# A minibinder against an ImmA/IrrE family metallo-endopeptidase

The starting design is a 78-residue minibinder that lays a short strand and two helices against the strands of its target, an ImmA/IrrE family metallo-endopeptidase from Oscillospiraceae.

Target sequence: MQMLNRARAVIRKYGTNDPESILELLKVKLFFLSMSGIRGIYKRIEGHTIVFVDSNLDERTRTFVLAHELGHHLLHKGTNRIFLDRCTLLKTSRYEDEADLFATCLLAPWPDDVLFEGETMDDLATRIGVRREVAEMYLNEVRWR

Starting binder sequence: MISSSDRLRLLRQLADQLKQAIKSGDEKEARRVFRLFLDVFLPNSTTWKAKSPEEEVVVKEFFKFYIEFEQREARERQ

Backbone model:
């Protein structure tokens, strides 16, 4: 319920849903580096927040990774996180689910329709580019209001 | 304006200073070098991108050493 409202509040506060722009406004340091098997890393070092992003990601994936790390910054400050490729995850943590849901909400904050006629939950997950579990959480946020 | 070769040389110098500070247990110097790195390479920007593969290697090494140092210091405080 509350994650969609939180993402909307962030957009209103900063005037954009672009996660890179929001991170810059929050003075988060971004390092684009080639990383194998790791999509992003969120770290607090010496009072600075630093996000490392795999420089080999396509633009859509990079935007989602940045939104995911913004979620960690806003929701899980003080916790170091590593965002792994999907195939290297054996079990989803609650913190990672929250960051994924925040990212989804930030990037699609005012949907007209969440499910088109005839779509399954798997179809939705594919269309928005997230895991099925995150897509289910997003649908519940939008419908619950 | 710093040339590309001067930039890489400075990165290597900062990485070497960091390694020496950590080796000698000089915590104040290690933290000073880290802050200097950010001040020199991100003074007006929050985004850093390597201009060469050599720069990327040095920056990755720099952060590897500092993160290991910071983890060690955190354990000692706990």
């Amino acid at each position: 319920m509350q994650m969609l409202n939180r993402a909307r509040a962030v957009i209103r506060k900063y005037g954009t849903n672009d996660p890179e722009s929001i991170l810059e406004l929050l003075k988060v340091k971004l390092f684009f580096l080639s990383m194998s098997g790791i999509r992003g890393i969120y770290k607090r070092i010496e009072g600075h927040t630093i996000v490392f992003v795999d420089s080999n990601l396509d633009e859509r994936t990079r935007t989602f990774v940045l939104a995911h790390e913004l979620g960690h910054h806003l929701l899980h400050k003080g916790t170091n996180r590593i965002f792994l490729d999907r195939c290297t995850l054996l079990k989803t943590s609650r913190y990672e689910d929250e960051a994924d849901l925040f990212a989804t909400c930030l990037l699609a904050p005012w949907p007209d329709d969440v499910l088109f006629e005839g779509e399954t939950m798997d179809d939705l997950a594919t269309r928005i580019g997230v895991r099925r579990e995150v897509a289910e959480m997003y649908l519940n946020e939008v419908r619950w209001r | 304006m710093i040339s590309s070769s001067d930039r890489l040389r400075l990165l290597r110098q900062l990485a070497d200073q960091l390694k020496q500070a950590i080796k000698s247990g000089d915590e104040k110097e290690a933290r000073r070098v880290f802050r200097l790195f950010l001040d020199v390479f991100l003074p007006n920007s929050t985004t850093w991108k390597a201009k060469s593969p050599e720069e990327e290697v040095v920056v990755k090494e720099f952060f590897k050493f500092y993160i290991e140092f910071e983890q060690r210091e955190a354990r000692e405080r706990q």

Binder T46 and W48 make backbone hydrogen bonds with target L30 and F32, pairing the chains edge to edge. The binder's second and third helices cover a hydrophobic patch around target F31 and I45, and binder R31 and R35 form salt bridges with target E46. All structures here are predicted, and every effect on binding is computed from them rather than measured.

## The hydrophobic patch and the strand edge

Trial 1 swaps F to H at position 63 and Q to A at position 71, a variant annotated as strongly affinity-lowering in the prediction. Binder F63, on the third helix, sits among target F31, I45, I50 and F52, while Q71 has no lasting contact. The variant cannot be placed reliably on the target. A smaller, polar ring in that greasy site is the likely cause, though the swaps are not separated. The starting design remains the running best.

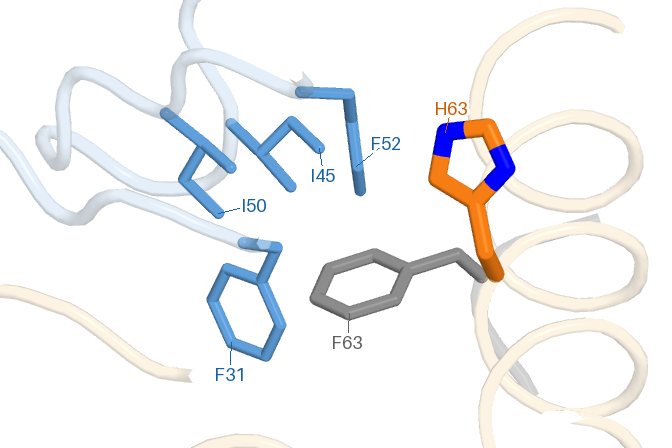
F to H at position 63, overlaid on the earlier pose, with the old side chain gray, the new one orange, and target F31, I45, I50 and F52 blue. Dashes in these pictures mark polar contacts in a single prediction; the text counts only contacts that most of the models share.

In trial 2, due to T to K at position 46, the modelled interaction is undermined. This loop threonine rests against target K27 and shares a backbone hydrogen bond with target L30, whereas lysine only grazes L30. Binder L42 gains a backbone hydrogen bond to target K29, and binder S45 meets target K27. A positive charge near two target lysines may unsettle the strand pairing. The swap is dropped.

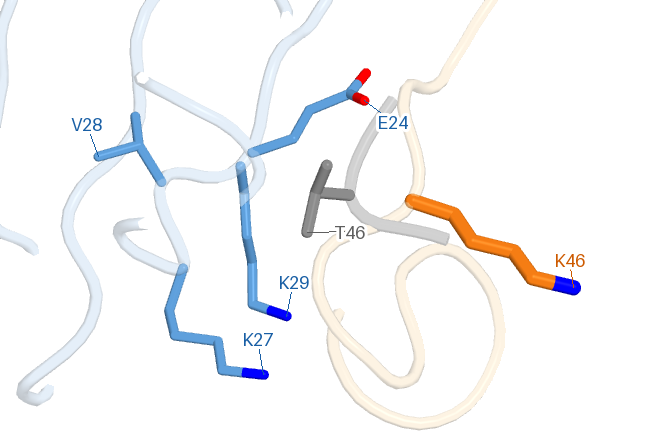
T to K at position 46, beside target E24, K27, V28 and K29.

Trial 3 swaps I to E at position 67, with essentially no effect on affinity expected. This third-helix position trades packing against target I45 for a salt bridge with target K43, and binder V59 picks up target L33. The gains may simply offset the loss. The running best keeps isoleucine.

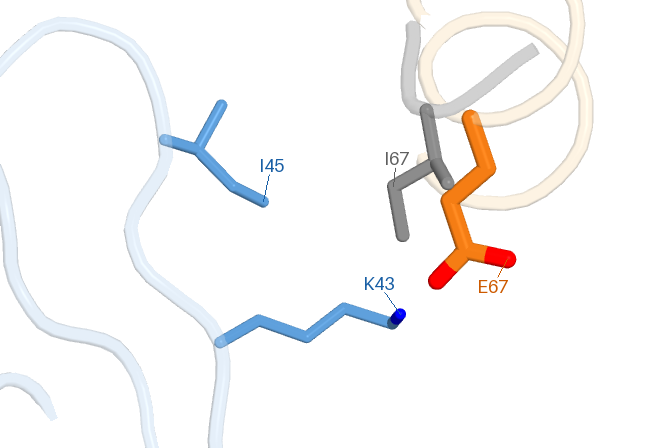
I to E at position 67, with target K43 and I45.

Bearing W to Y at position 48 and K to L at position 60, the binder of trial 4 is predicted to bind less strongly. Tyrosine retains the strand's backbone bonds and its packing against target F31 and L33. Leucine, on the third helix, still touches target L33 but lacks lysine's hydrogen bond to the backbone of target S34. New contacts join binder S45 to target K29 and binder V59 to target L33. Either the smaller ring or the lost bond could be responsible, and the pair is set aside.

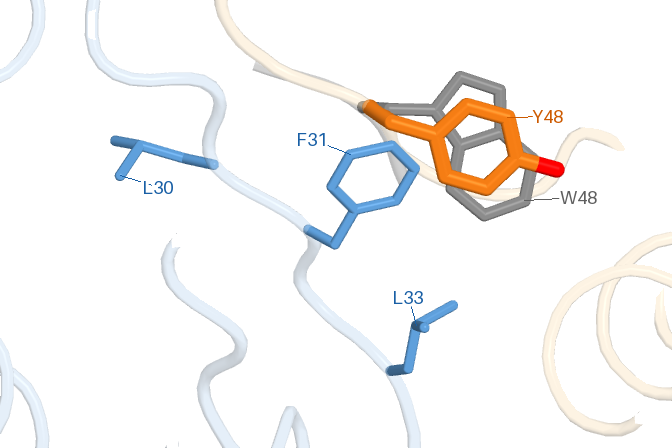
W to Y at position 48, against target L30, F31 and L33.

## The helices around target I45 and E46

Trial 5, F to N at position 34: a far worse binder in the prediction. From the second helix, F34 lies against target I45 and E46. With asparagine, no dependable arrangement of the complex emerges, probably because a short polar amide cannot replace that nonpolar cover. F34 stays.

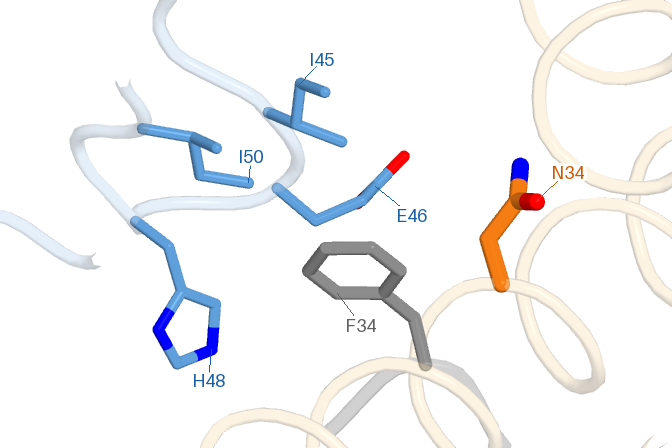
F to N at position 34, near target I45, E46, H48 and I50.

In trial 6, with K to R at position 60 and E to D at position 70, the modelled association seems to deteriorate. Arginine preserves the hydrogen bond to the backbone of target S34 but loses the packing against target L33. Aspartate, like the glutamate before it, leaves a negative charge near target E46. The lost packing is the more visible change, although this trial alone cannot assign the cost. The running best is unchanged.

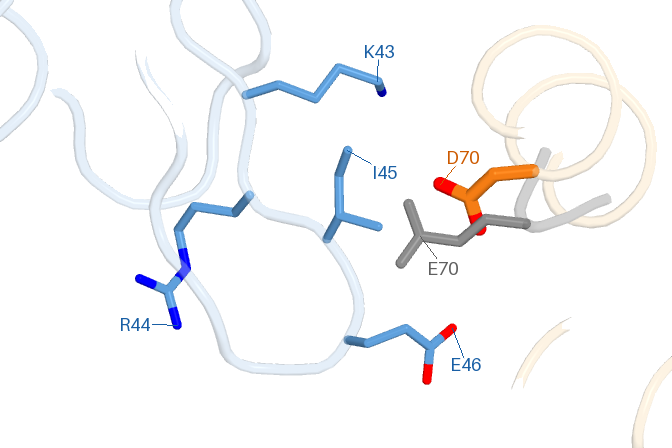
E to D at position 70, with target K43, R44, I45 and E46.

Trial 7 combines F to S at position 34 with F to A at position 63, and its computed annotation is strongly affinity-lowering. Both rings ordinarily touch target I45, and binder F63 also reaches target F31, I50 and F52. With two small side chains in their place, the binder's position becomes uncertain, presumably because so much hydrophobic surface is gone. Both swaps are discarded.

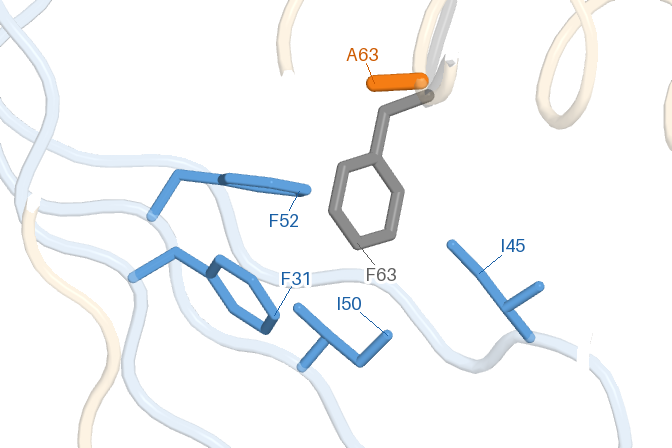
F to A at position 63, overlaid on the earlier pose among target F31, I45, I50 and F52.

In trial 8, due to L to R at position 38, the predicted interaction is severely undermined. This second-helix leucine fits against target F31 and H48, and the arginine variant has no convincing docked position. A long, charged side chain is probably hard to accommodate so close to the hydrophobic patch. Leucine is retained.

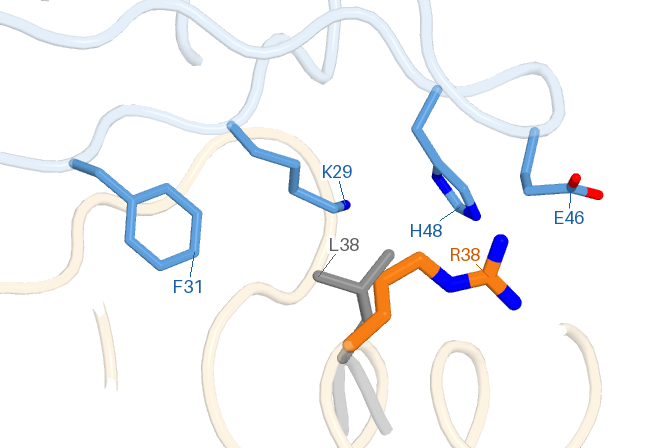
L to R at position 38, overlaid on the earlier pose beside target K29, F31, E46 and H48.

Trial 9 tests E to D at position 70 alone, and the expected effect on affinity is negligible. The like charge near target E46 persists. Binder R35 loses its salt bridge to that residue, while binder T46 gains contact with target E24. The swap is not adopted, but it points to arginine at position 60 as the likelier liability in trial 6.

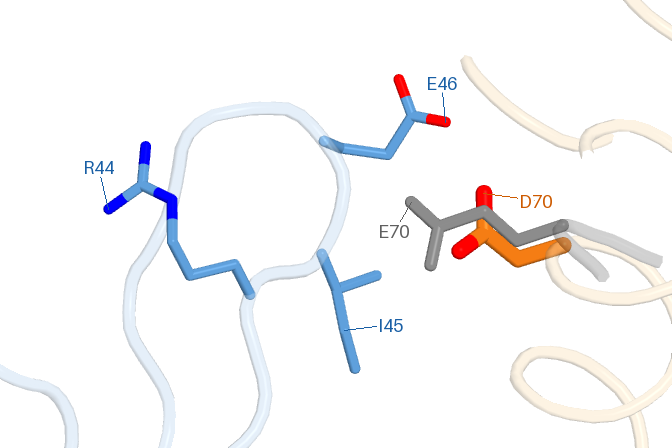
E to D at position 70, facing target R44, I45 and E46.

Bearing F to L at position 34 and Y to F at position 66, the binder of trial 10 is expected to bind less strongly. Leucine still touches target I45 and E46. On the third helix, phenylalanine keeps target I45 but loses both the packing and the hydrogen bond that tyrosine makes with target E46. This suggests that the hydroxyl matters, though the swaps are tested together. Neither is kept.

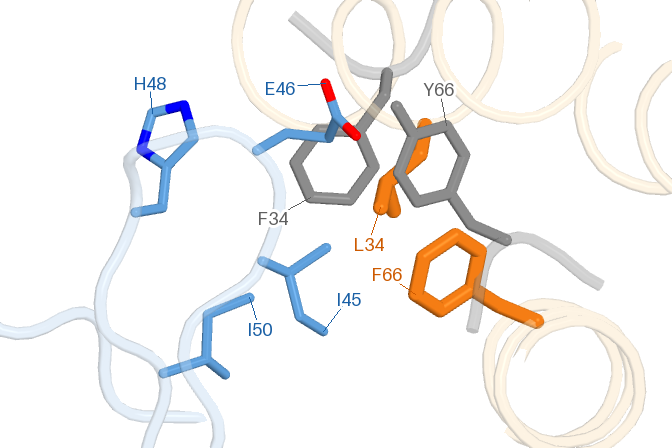
F to L at position 34 and Y to F at position 66, around target I45, E46, H48 and I50.

Trial 11, E to F at position 70: a worse binder, as modelled. The swap removes the like charge beside target E46, but the ring finds no stable partner. Exposing a hydrophobic group may carry a cost, though the contacts do not explain the decline. The starting design is still the running best.

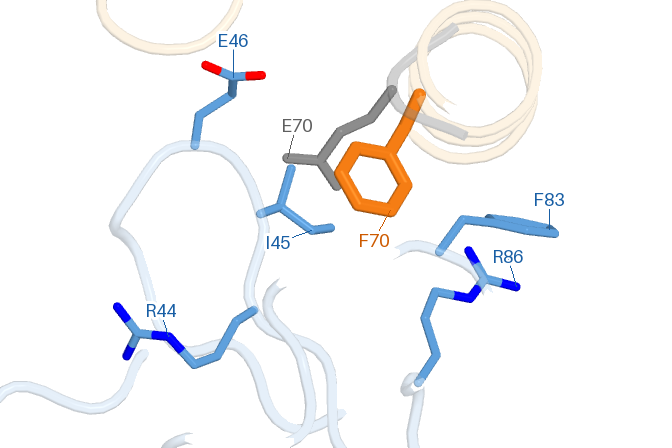
E to F at position 70, with target R44, I45, E46, F83 and R86.

## The rims at target S34 and H48

In trial 12, with E to S at position 56, the predicted association seems to improve. On the third helix, glutamate touches target L33 and S34 and hydrogen-bonds to the S34 backbone; serine keeps only the S34 contacts. Binder A50 now makes a backbone hydrogen bond with target F32 and rests against target L33, so the shorter side chain may let the strand pairing extend. Binder L38 also reaches target K29, while binder R35 loses its salt bridge. This variant becomes the running best.

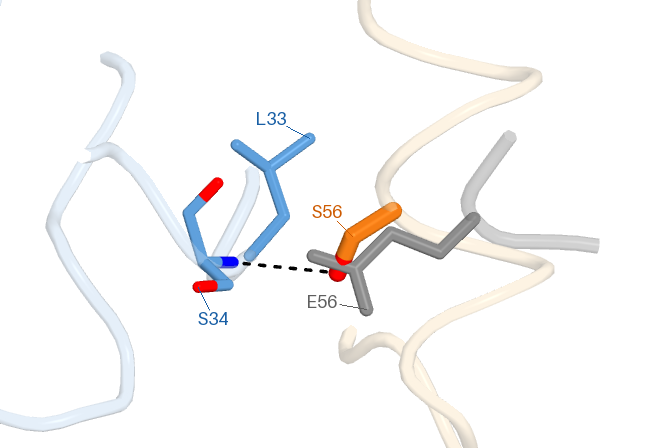
E to S at position 56, next to target L33 and S34.

Trial 13 adds R to E at position 35, a variant annotated as affinity-enhancing in the prediction. In the running best this second-helix arginine has no regular partner, whereas glutamate lies against target H48 and hydrogen-bonds to it. Giving the histidine a polar partner plausibly explains the gain, but other contacts shift too. Binder F34, T46 and I67 pick up target H48, K29 and I41, respectively. Binder L38 leaves target K29, and binder E70 loses both its charge clash with target E46 and a hydrogen bond to that residue's backbone. E35 is carried forward with S56.

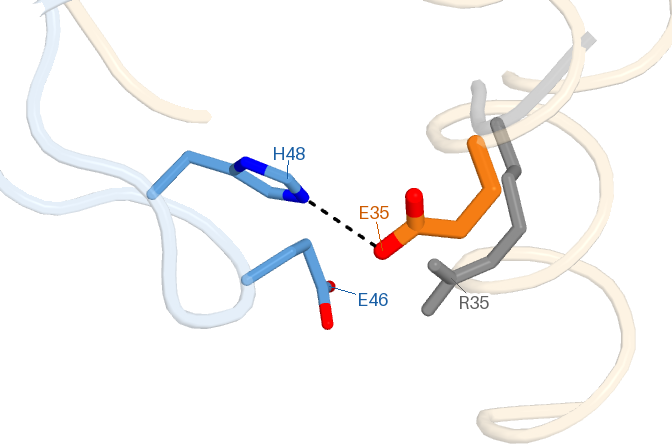
R to E at position 35, with target E46 and H48.

In trial 14, due to F to A at position 37 and K to L at position 60, the computed interaction is reinforced. Alanine gives up the second helix's contact from position 37 to target F31, which binder F41 now touches. Leucine exchanges the hydrogen bond to target S34 for packing against target M35 as well as L33, both suitably nonpolar neighbours. The contacts just gained by binder F34, T46 and I67 disappear, and binder E70 is again close to target E46.

Both swaps enter the running best, and neither can take sole credit. The same leucine appears in the unfavorable pair of trial 4, so the accompanying swap or the surrounding design probably matters.

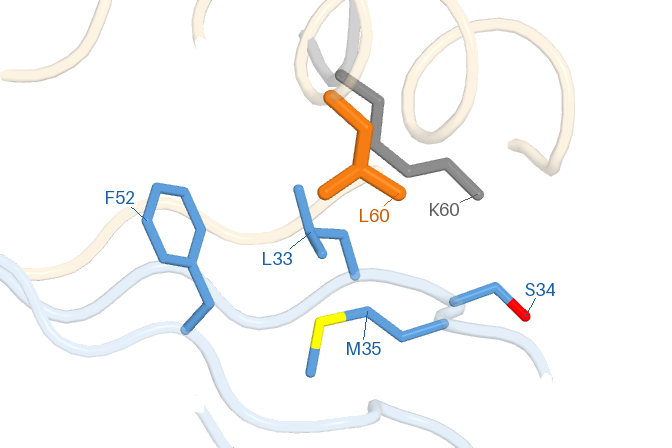
K to L at position 60, among target L33, S34, M35 and F52.

## Packing beside target E46

Trial 15 swaps E to Y at position 70, and the expected effect on affinity is detrimental. Tyrosine replaces the like charge with direct packing against target E46, but binder R31 and F34 both lose their packing against that residue. The ring may displace more useful contacts than it supplies. The running best keeps E70.

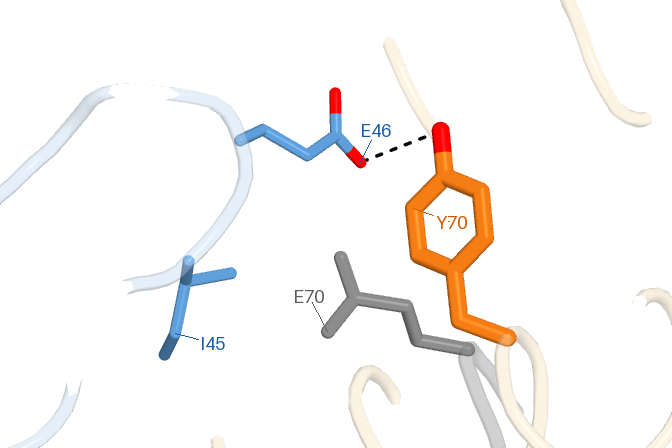
E to Y at position 70, beside target I45 and E46.

Bearing F to L at position 34, the binder of trial 16 is predicted to bind with about unchanged strength. Leucine holds on to target E46 but loses target I45, while binder L60 gains target F52. A sizeable aliphatic group thus appears adequate where asparagine is not. This also casts suspicion on the swap at position 66 in trial 10, although the background design differs. The running best keeps F34.

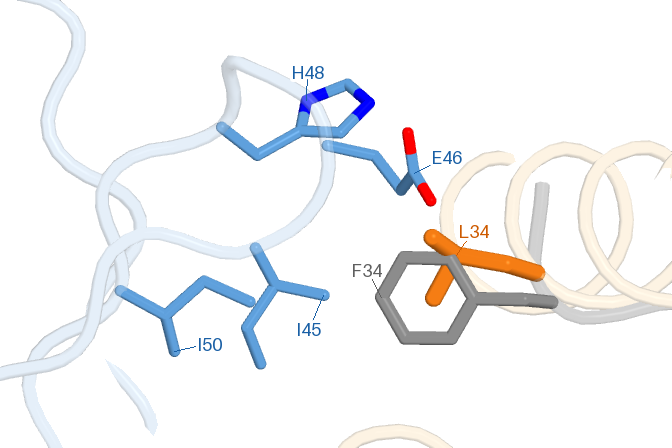
F to L at position 34, with target I45, E46, H48 and I50.

## The whole interface

The overall best design comes from trial 14. It carries R to E at position 35, F to A at position 37, E to S at position 56 and K to L at position 60. Its interface is modelled with confidence, and it is predicted to bind far better than the starting design.

Final binder sequence: MISSSDRLRLLRQLADQLKQAIKSGDEKEARRVFELALDVFLPNSTTWKAKSPEESVVVLEFFKFYIEFEQREARERQ

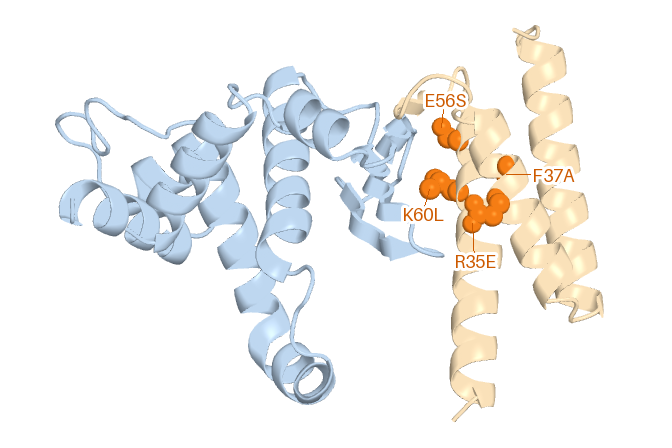
The final complex, with the target pale blue, the binder pale orange, and side chains that differ from the start as orange spheres.

The predictions favor a binder that covers target F31, I45, I50 and F52 with hydrophobic side chains. Binder F63 touches all four, supported by F41, V59 and a large nonpolar residue at position 34, either phenylalanine or leucine. Alongside, binder T46, W48 and A50 pair their backbone with target L30 and F32.

At the rims, the predictions favor a small serine at binder position 56, glutamate at 35 facing target H48, leucine at 38, and probably tyrosine at 66, which joins R31 in holding target E46. Leucine at 60 is favored in combination with alanine at 37, and position 67 accepts isoleucine or glutamate.

The largest predicted losses come with small or polar residues at binder positions 34 and 63, or arginine at 38. Lysine at 46, aromatic rings at 70 and probably arginine at 60 are also best avoided. Although an acid at position 70 sits near target E46, it fares better than either ring tried in its place.